Nanobody variants against a CRISPR-associated protein from Saprospirales

The starting design is a 115-residue nanobody that sits against a CRISPR-associated protein from Saprospirales, mainly through its third binding loop, CDR3. All structures and binding effects described here are computed, not measured. Residues are numbered sequentially along each chain, not by an antibody scheme.

Target: MLLNLTNHPSPRWSDKQLAAANDQFGGVQDLPFPNIPSGATTEEVDALAEEYLQKVTEAAPAAVLLQGEFTFVYALTARLQAQGVAVVVGTSERNVEERDGKKIVQFDFVQFRAYPSTSKQKAST

Starting design: QLQLVESGGGLVQAGGSMRLSCAASRNSDVYLMGWHRQAPGKQRELVAKILRDRIYYADSVKGRFTISRDNTKNTVYLQMNSLKVEDTAVYYCAAFLPNAIQAYWGQGTQVTVSS

Folding the sequences together gives this model.
Amino acid sequence: MLLNLTNHPSPRWSDKQLAAANDQFGGVQDLPFPNIPSGATTEEVDALAEEYLQKVTEAAPAAVLLQGEFTFVYALTARLQAQGVAVVVGTSERNVEERDGKKIVQFDFVQFRAYPSTSKQKAST
Amino acid sequence: QLQLVESGGGLVQAGGSMRLSCAASRNSDVYLMGWHRQAPGKQRELVAKILRDRIYYADSVKGRFTISRDNTKNTVYLQMNSLKVEDTAVYYCAAFLPNAIQAYWGQGTQVTVSS
Repeated sequence: MLLNLTNHPSPRWSDKQLAAANDQFGGVQDLPFPNIPSGATTEEVDALAEEYLQKVTEAAPAAVLLQGEFTFVYALTARLQAQGVAVVVGTSERNVEERDGKKIVQFDFVQFRAYPSTSKQKAST
Repeated sequence: QLQLVESGGGLVQAGGSMRLSCAASRNSDVYLMGWHRQAPGKQRELVAKILRDRIYYADSVKGRFTISRDNTKNTVYLQMNSLKVEDTAVYYCAAFLPNAIQAYWGQGTQVTVSS
């Protein structure tokens, strides 16, 4: 399953996004994104990332959908990728439609895209 | 790419046992392997998964089903005991390589439990 670690709970996802999660990962489970106080130190963010690594490990997901506060996302992504857990984002297209002089903006899901791994340069053999 | 070869399905009486196997087509470092099933008119559901030495079972199969893995053969097994009519489904093997964003799925094997 895909572990949804974002502020966008899976019951609110489009049918397209849910179908992608089912086809790619065999389903989805939600884990709410933590509040990251603006005053938190790098060390506090790093400790929180270690805590969430344990939560993710308990779920044993195929991959983690991880979007939110950049420093936490970075710290947790590095830990997950080191353990062979794929980390992804949901990509969207911004579509603008005009109706009677009003601008209507829609965001349509496109794909799950992996974070590139920069900490592991392994030769494939 | 990686192919999954499933075997062991068929017809069995309620209370009986069956063993499924799933072999990866090449010697690769598979990260996560597991079994899903889809009954008629229902969504595909996780049955069991194994990640290294950590094992998960769906509540509906705990105590009756056992997943195991032979890493030397890149093969996962599902031992199904005390089978119920409700266990009737197509069973799919799934595998993930490290950092993969797409499961490899088997073709599925039918398990039919008769009363």

The binder's Ile101, Gln102, Ala103 and framework Trp105 hydrogen-bond to target Asp23 and Gln24, near the end of a helix. Binder Phe96 and Ile101 lie against target Phe25, and Asn99 meets target Gly84. CDR1 touches target Ala62, while CDR2 reaches the stretch from Thr57 to Ala60. This design is the first baseline, and a change is carried forward only when its design ranks higher.

The first design changes phenylalanine 96 to histidine and isoleucine 101 to valine, and is predicted to bind less strongly than the baseline. His96 still touches target Phe25 and Ala62, while Val101 trades target Phe25 for Ala114. Binder Arg54 and Gln102 also lose contacts. A more polar ring and a shorter side chain may cover this hydrophobic patch less well, but their effects are not separated.

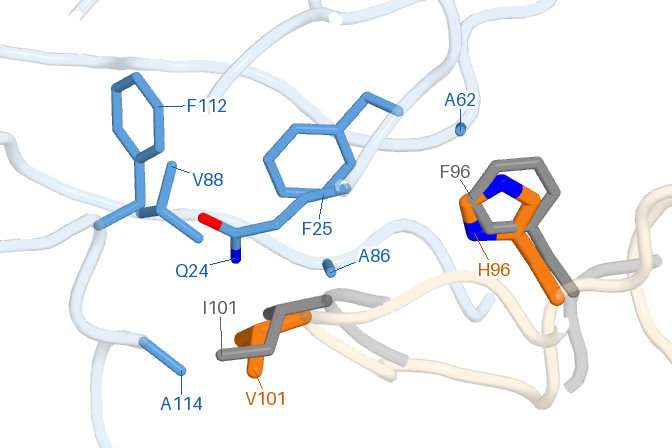
Phenylalanine 96 to histidine and isoleucine 101 to valine, with old side chains gray, new ones orange, and target residues including Phe25, Ala62 and Val88 blue. Only one of the repeated predictions is pictured each time, with dashes for its possible hydrogen bonds; the text goes by what most predictions agree on, which may be fewer bonds.

With phenylalanine 96 to proline, predicted binding drops sharply. The phenyl ring rests on target Phe25 and Ala62, whereas the variant cannot be placed reliably. Proline removes that ring and restricts the backbone, which may distort the base of CDR3.

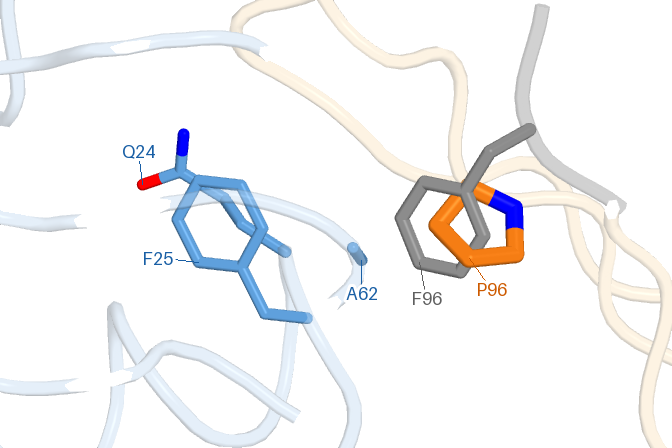
Phenylalanine 96 to proline, overlaid on the baseline pose beside target Gln24, Phe25 and Ala62.

With arginine 54 to asparagine and proline 98 to leucine, the binder is expected to hold the target far less firmly. In the baseline, CDR2's Arg54 leans on target Thr57 and CDR3's Pro98 grazes Gly84. No dependable complex emerges for the variant, so either change could be responsible.

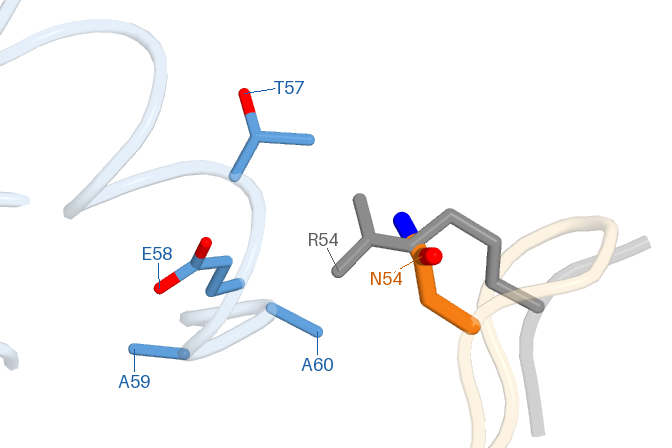
Arginine 54 to asparagine, near target Thr57 to Ala60.

The asparagine 99 to leucine design shows improved predicted binding and becomes the baseline. This CDR3 position keeps its packing and backbone hydrogen bond with target Gly84 and now also reaches Gln81. Leucine is close to asparagine in size but nonpolar, and probably fits better against the carbon atoms of that glutamine.

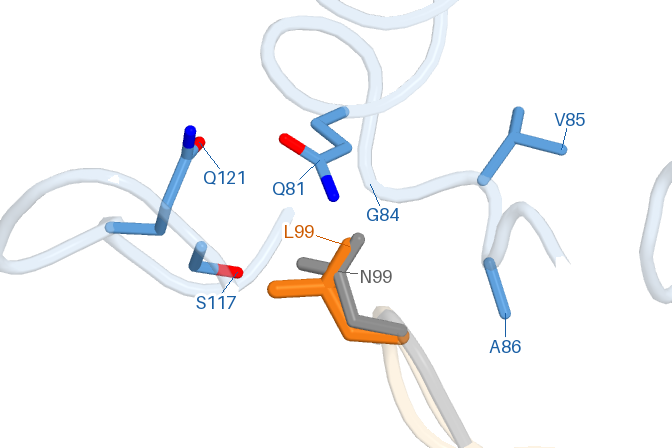
Asparagine 99 to leucine, near target Gln81 and Gly84.

After arginine 52 to serine in CDR2, the modelled interface is plausibly about as stable as before. Neither residue makes a lasting target contact here, which may be why losing the charge matters little. The baseline keeps Arg52.

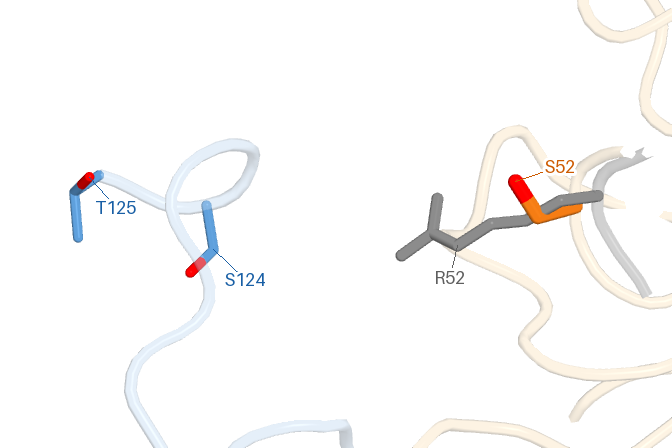
Arginine 52 to serine, with target Ser124 and Thr125.

The design combining leucine 99 to aspartate with isoleucine 101 to tyrosine is predicted to bind far less strongly. Leu99 lies against target Gln81 and Gly84, and Ile101 against Phe25 and Val88, but the variant's placement is uncertain. Aspartate may be costly to shield from water, or tyrosine too bulky for its site.

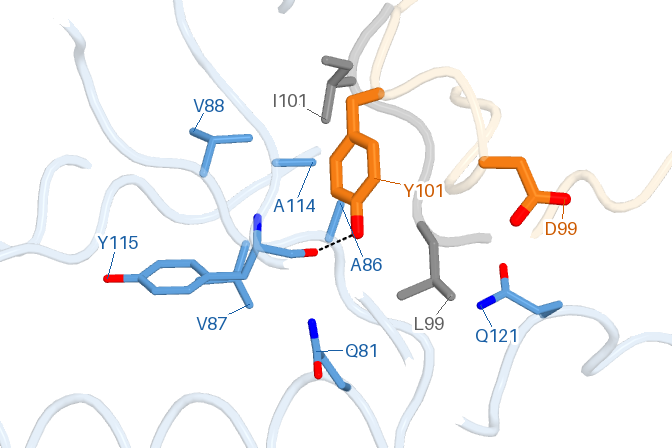
Leucine 99 to aspartate and isoleucine 101 to tyrosine, near target Gln81, Val88 and Ala114.

Given arginine 52 to lysine and proline 98 to leucine, computed binding falls steeply. Position 52 still has no stable contact. Leu98 only brushes target Gly84, as proline does, along with Gln121 to Ala123, and binder Tyr56 loses its hold on target Glu58 and Ala60. Both designs containing Leu98 fare badly, suggesting that proline helps shape CDR3, although neither isolates that change.

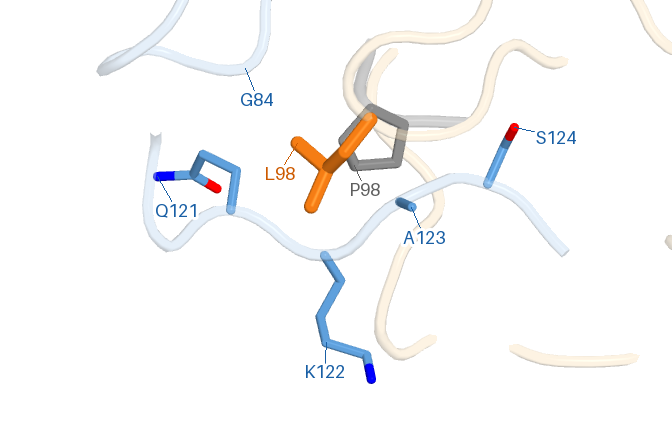
Proline 98 to leucine, near target Gly84 and Gln121 to Ser124.

With isoleucine 101 to arginine, the binder is predicted to grip the target much less firmly. Isoleucine sits against target Phe25 and Val88, while the arginine variant finds no convincing position. A long, charged side chain probably suits this nonpolar site poorly.

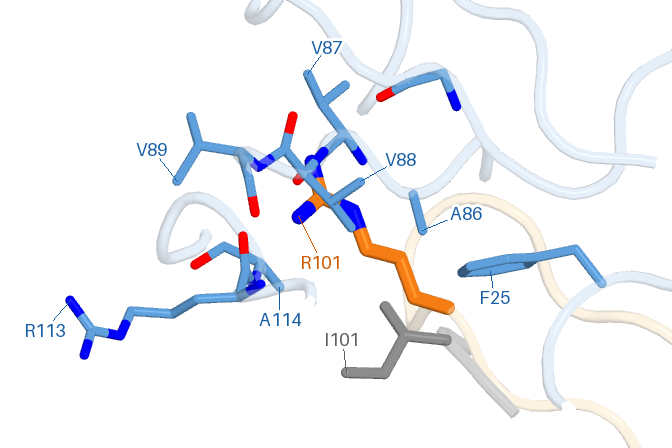
Isoleucine 101 to arginine, overlaid on the baseline pose beside target Phe25, Val88 and Ala114.

The tyrosine 56 to phenylalanine design shows essentially unchanged predicted binding and is not kept. The CDR2 ring still lies on target Glu58 and Ala60 but loses its hydrogen bond to the Glu58 backbone, and binder Arg54 leaves target Thr57. Neither lost contact appears essential.

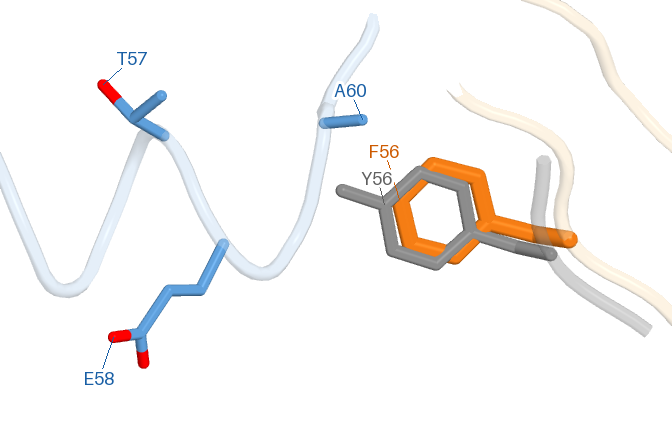
Tyrosine 56 to phenylalanine, near target Thr57, Glu58 and Ala60.

After aspartate 29 to valine and leucine 99 to arginine, the interface is expected to be far less stable. The variant has no well-defined binding mode. Asp29, in CDR1, has no persistent target contact, so replacing the leucine beside target Gln81 and Gly84 with a charged residue is the likelier cause, though this is not tested alone.

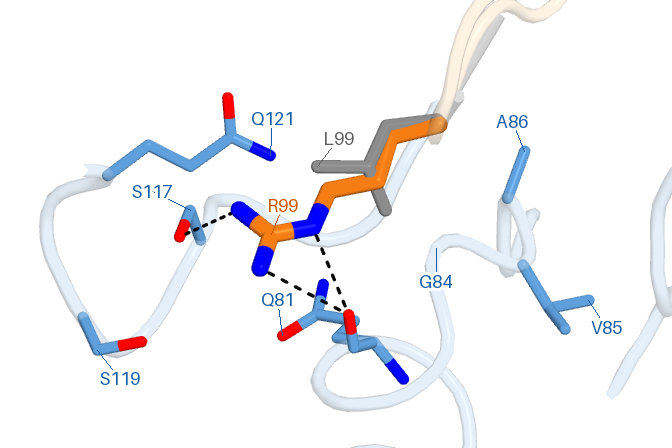
Leucine 99 to arginine, near target Gln81, Gly84 and Ala86.

The leucine 99 to tryptophan design is predicted to bind about as strongly as the baseline, so leucine stays. Trp99 preserves the contacts with target Gly84, swaps packing on Gln81 for a hydrogen bond to its backbone, and reaches Lys120 and Ala123. Binder Tyr56 meanwhile disengages from target Glu58 and Ala60, so gains and losses may cancel.

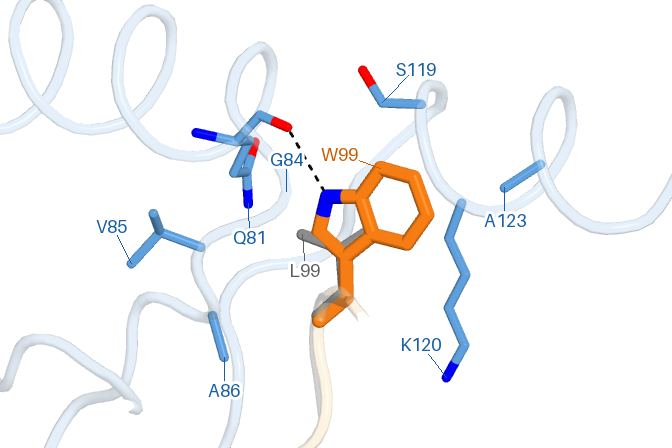
Leucine 99 to tryptophan, near target Gln81, Gly84, Lys120 and Ala123.

Given arginine 54 to lysine and phenylalanine 96 to tryptophan, predicted binding rises, and both changes enter the baseline. Trp96 keeps an aromatic face against target Phe25 and Ala62 and adds a hydrogen bond to the Gln24 backbone, which a phenyl ring cannot donate. Lys54 still touches target Thr57 but lacks the backbone hydrogen bond arginine makes there, and binder Gln102 loses its bond to target Asp23. The contacts point toward tryptophan, but the gain can be assigned only to the pair.

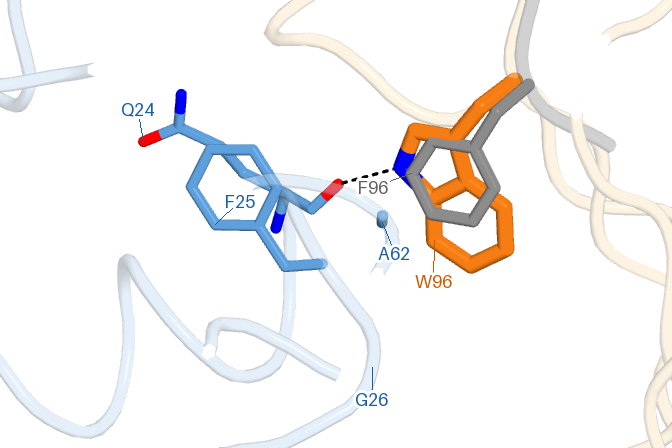
Phenylalanine 96 to tryptophan, near target Gln24, Phe25 and Ala62.

With glutamine 102 to leucine, the modelled binder holds the target far less firmly. Both side chains touch target Gln24, but neighbouring binder Ile101 loses contact with target Val88. A polar residue may better suit this polar end of the helix, although the contacts do not explain so large a drop.

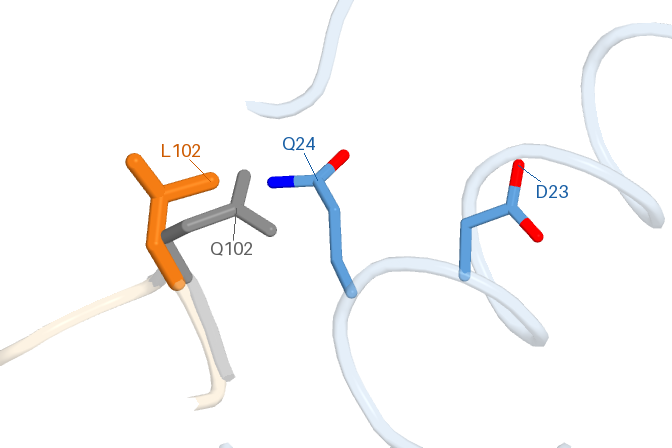
Glutamine 102 to leucine, near target Asp23 and Gln24.

Isoleucine 101 to valine, now made alone, leaves predicted binding about unchanged and is not adopted. Val101 keeps its backbone hydrogen bond to target Gln24 and its contact with Phe25, exchanging Val88 for Ala114. The site seems to accept either branched hydrophobic residue. This casts suspicion on histidine in the first design, although the baseline there differs.

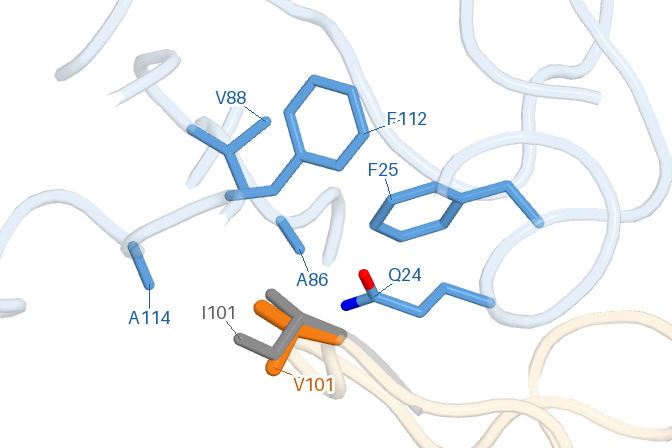
Isoleucine 101 to valine, near target Phe25, Val88 and Ala114.

After leucine 99 to glutamine and alanine 103 to valine, the interface is predicted to be much less stable. In the baseline, Leu99 meets target Gln81 and Gly84, and Ala103 pairs backbone to backbone with Gln24. The variant yields no trustworthy arrangement. Glutamine may pack less well, or valine may crowd that close backbone pairing.

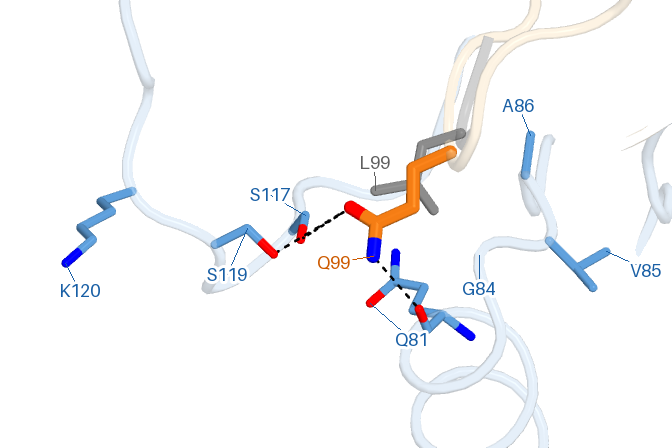
Leucine 99 to glutamine, near target Gln81, Gly84 and Ala86.

The tyrosine 104 to arginine design is predicted to bind more strongly and becomes the baseline. Neither residue at this CDR3 position touches the target consistently, but binder Gln102 regains its hydrogen bond to the backbone of target Asp23. The benefit is probably indirect, perhaps through loop shape or longer-range charge attraction.

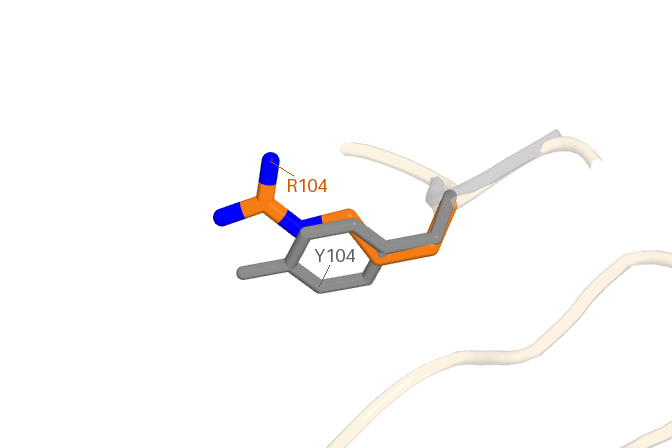
Tyrosine 104 to arginine, with no target residue close enough to be drawn.

This design is the best overall and ranks far above the start in predicted binding. It carries arginine 54 to lysine, phenylalanine 96 to tryptophan, asparagine 99 to leucine and tyrosine 104 to arginine.

Final design: QLQLVESGGGLVQAGGSMRLSCAASRNSDVYLMGWHRQAPGKQRELVAKILRDKIYYADSVKGRFTISRDNTKNTVYLQMNSLKVEDTAVYYCAAWLPLAIQARWGQGTQVTVSS

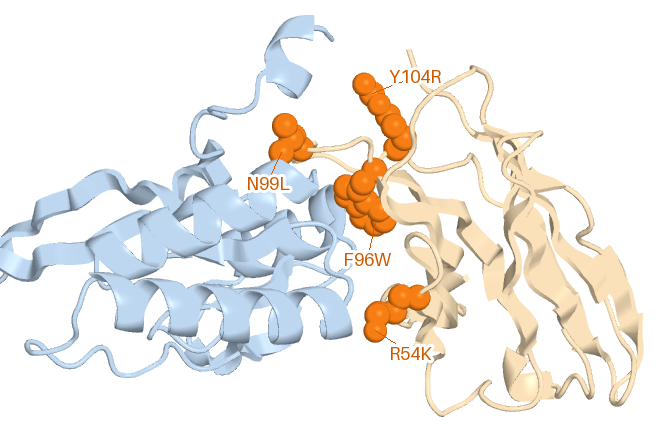
The final complex, with the target pale blue, the binder pale orange and side chains that differ from the start as orange spheres.

Against this target, the predictions favor a binder that covers the hydrophobic patch of Phe25, Ala62 and Val88 and hydrogen-bonds to the backbone around it, at Asp23, Gln24 and Gly84. On the binder, that means a large aromatic residue at 96, leucine or tryptophan at 99, and isoleucine or valine at 101. Glutamine is preferred to leucine at 102, and arginine to tyrosine at 104. Pro98, Ala103 and Trp105 remain in the best design, though none is varied alone.

CDR1 and CDR2 add support. In the final model, binder Tyr31 and Leu32 touch target Ala62, Lys49, Leu51 and Lys54 line target Glu58 to Ala60, and Arg52 bonds to the backbone of target Gln83. The predictions tolerate serine at 52 and phenylalanine at 56, but weigh heavily against proline at 96, arginine at 101 and leucine at 102. Less certainly, because the evidence comes from paired changes, they also disfavor histidine at 96, leucine at 98, charged residues or glutamine at 99, tyrosine at 101 and valine at 103.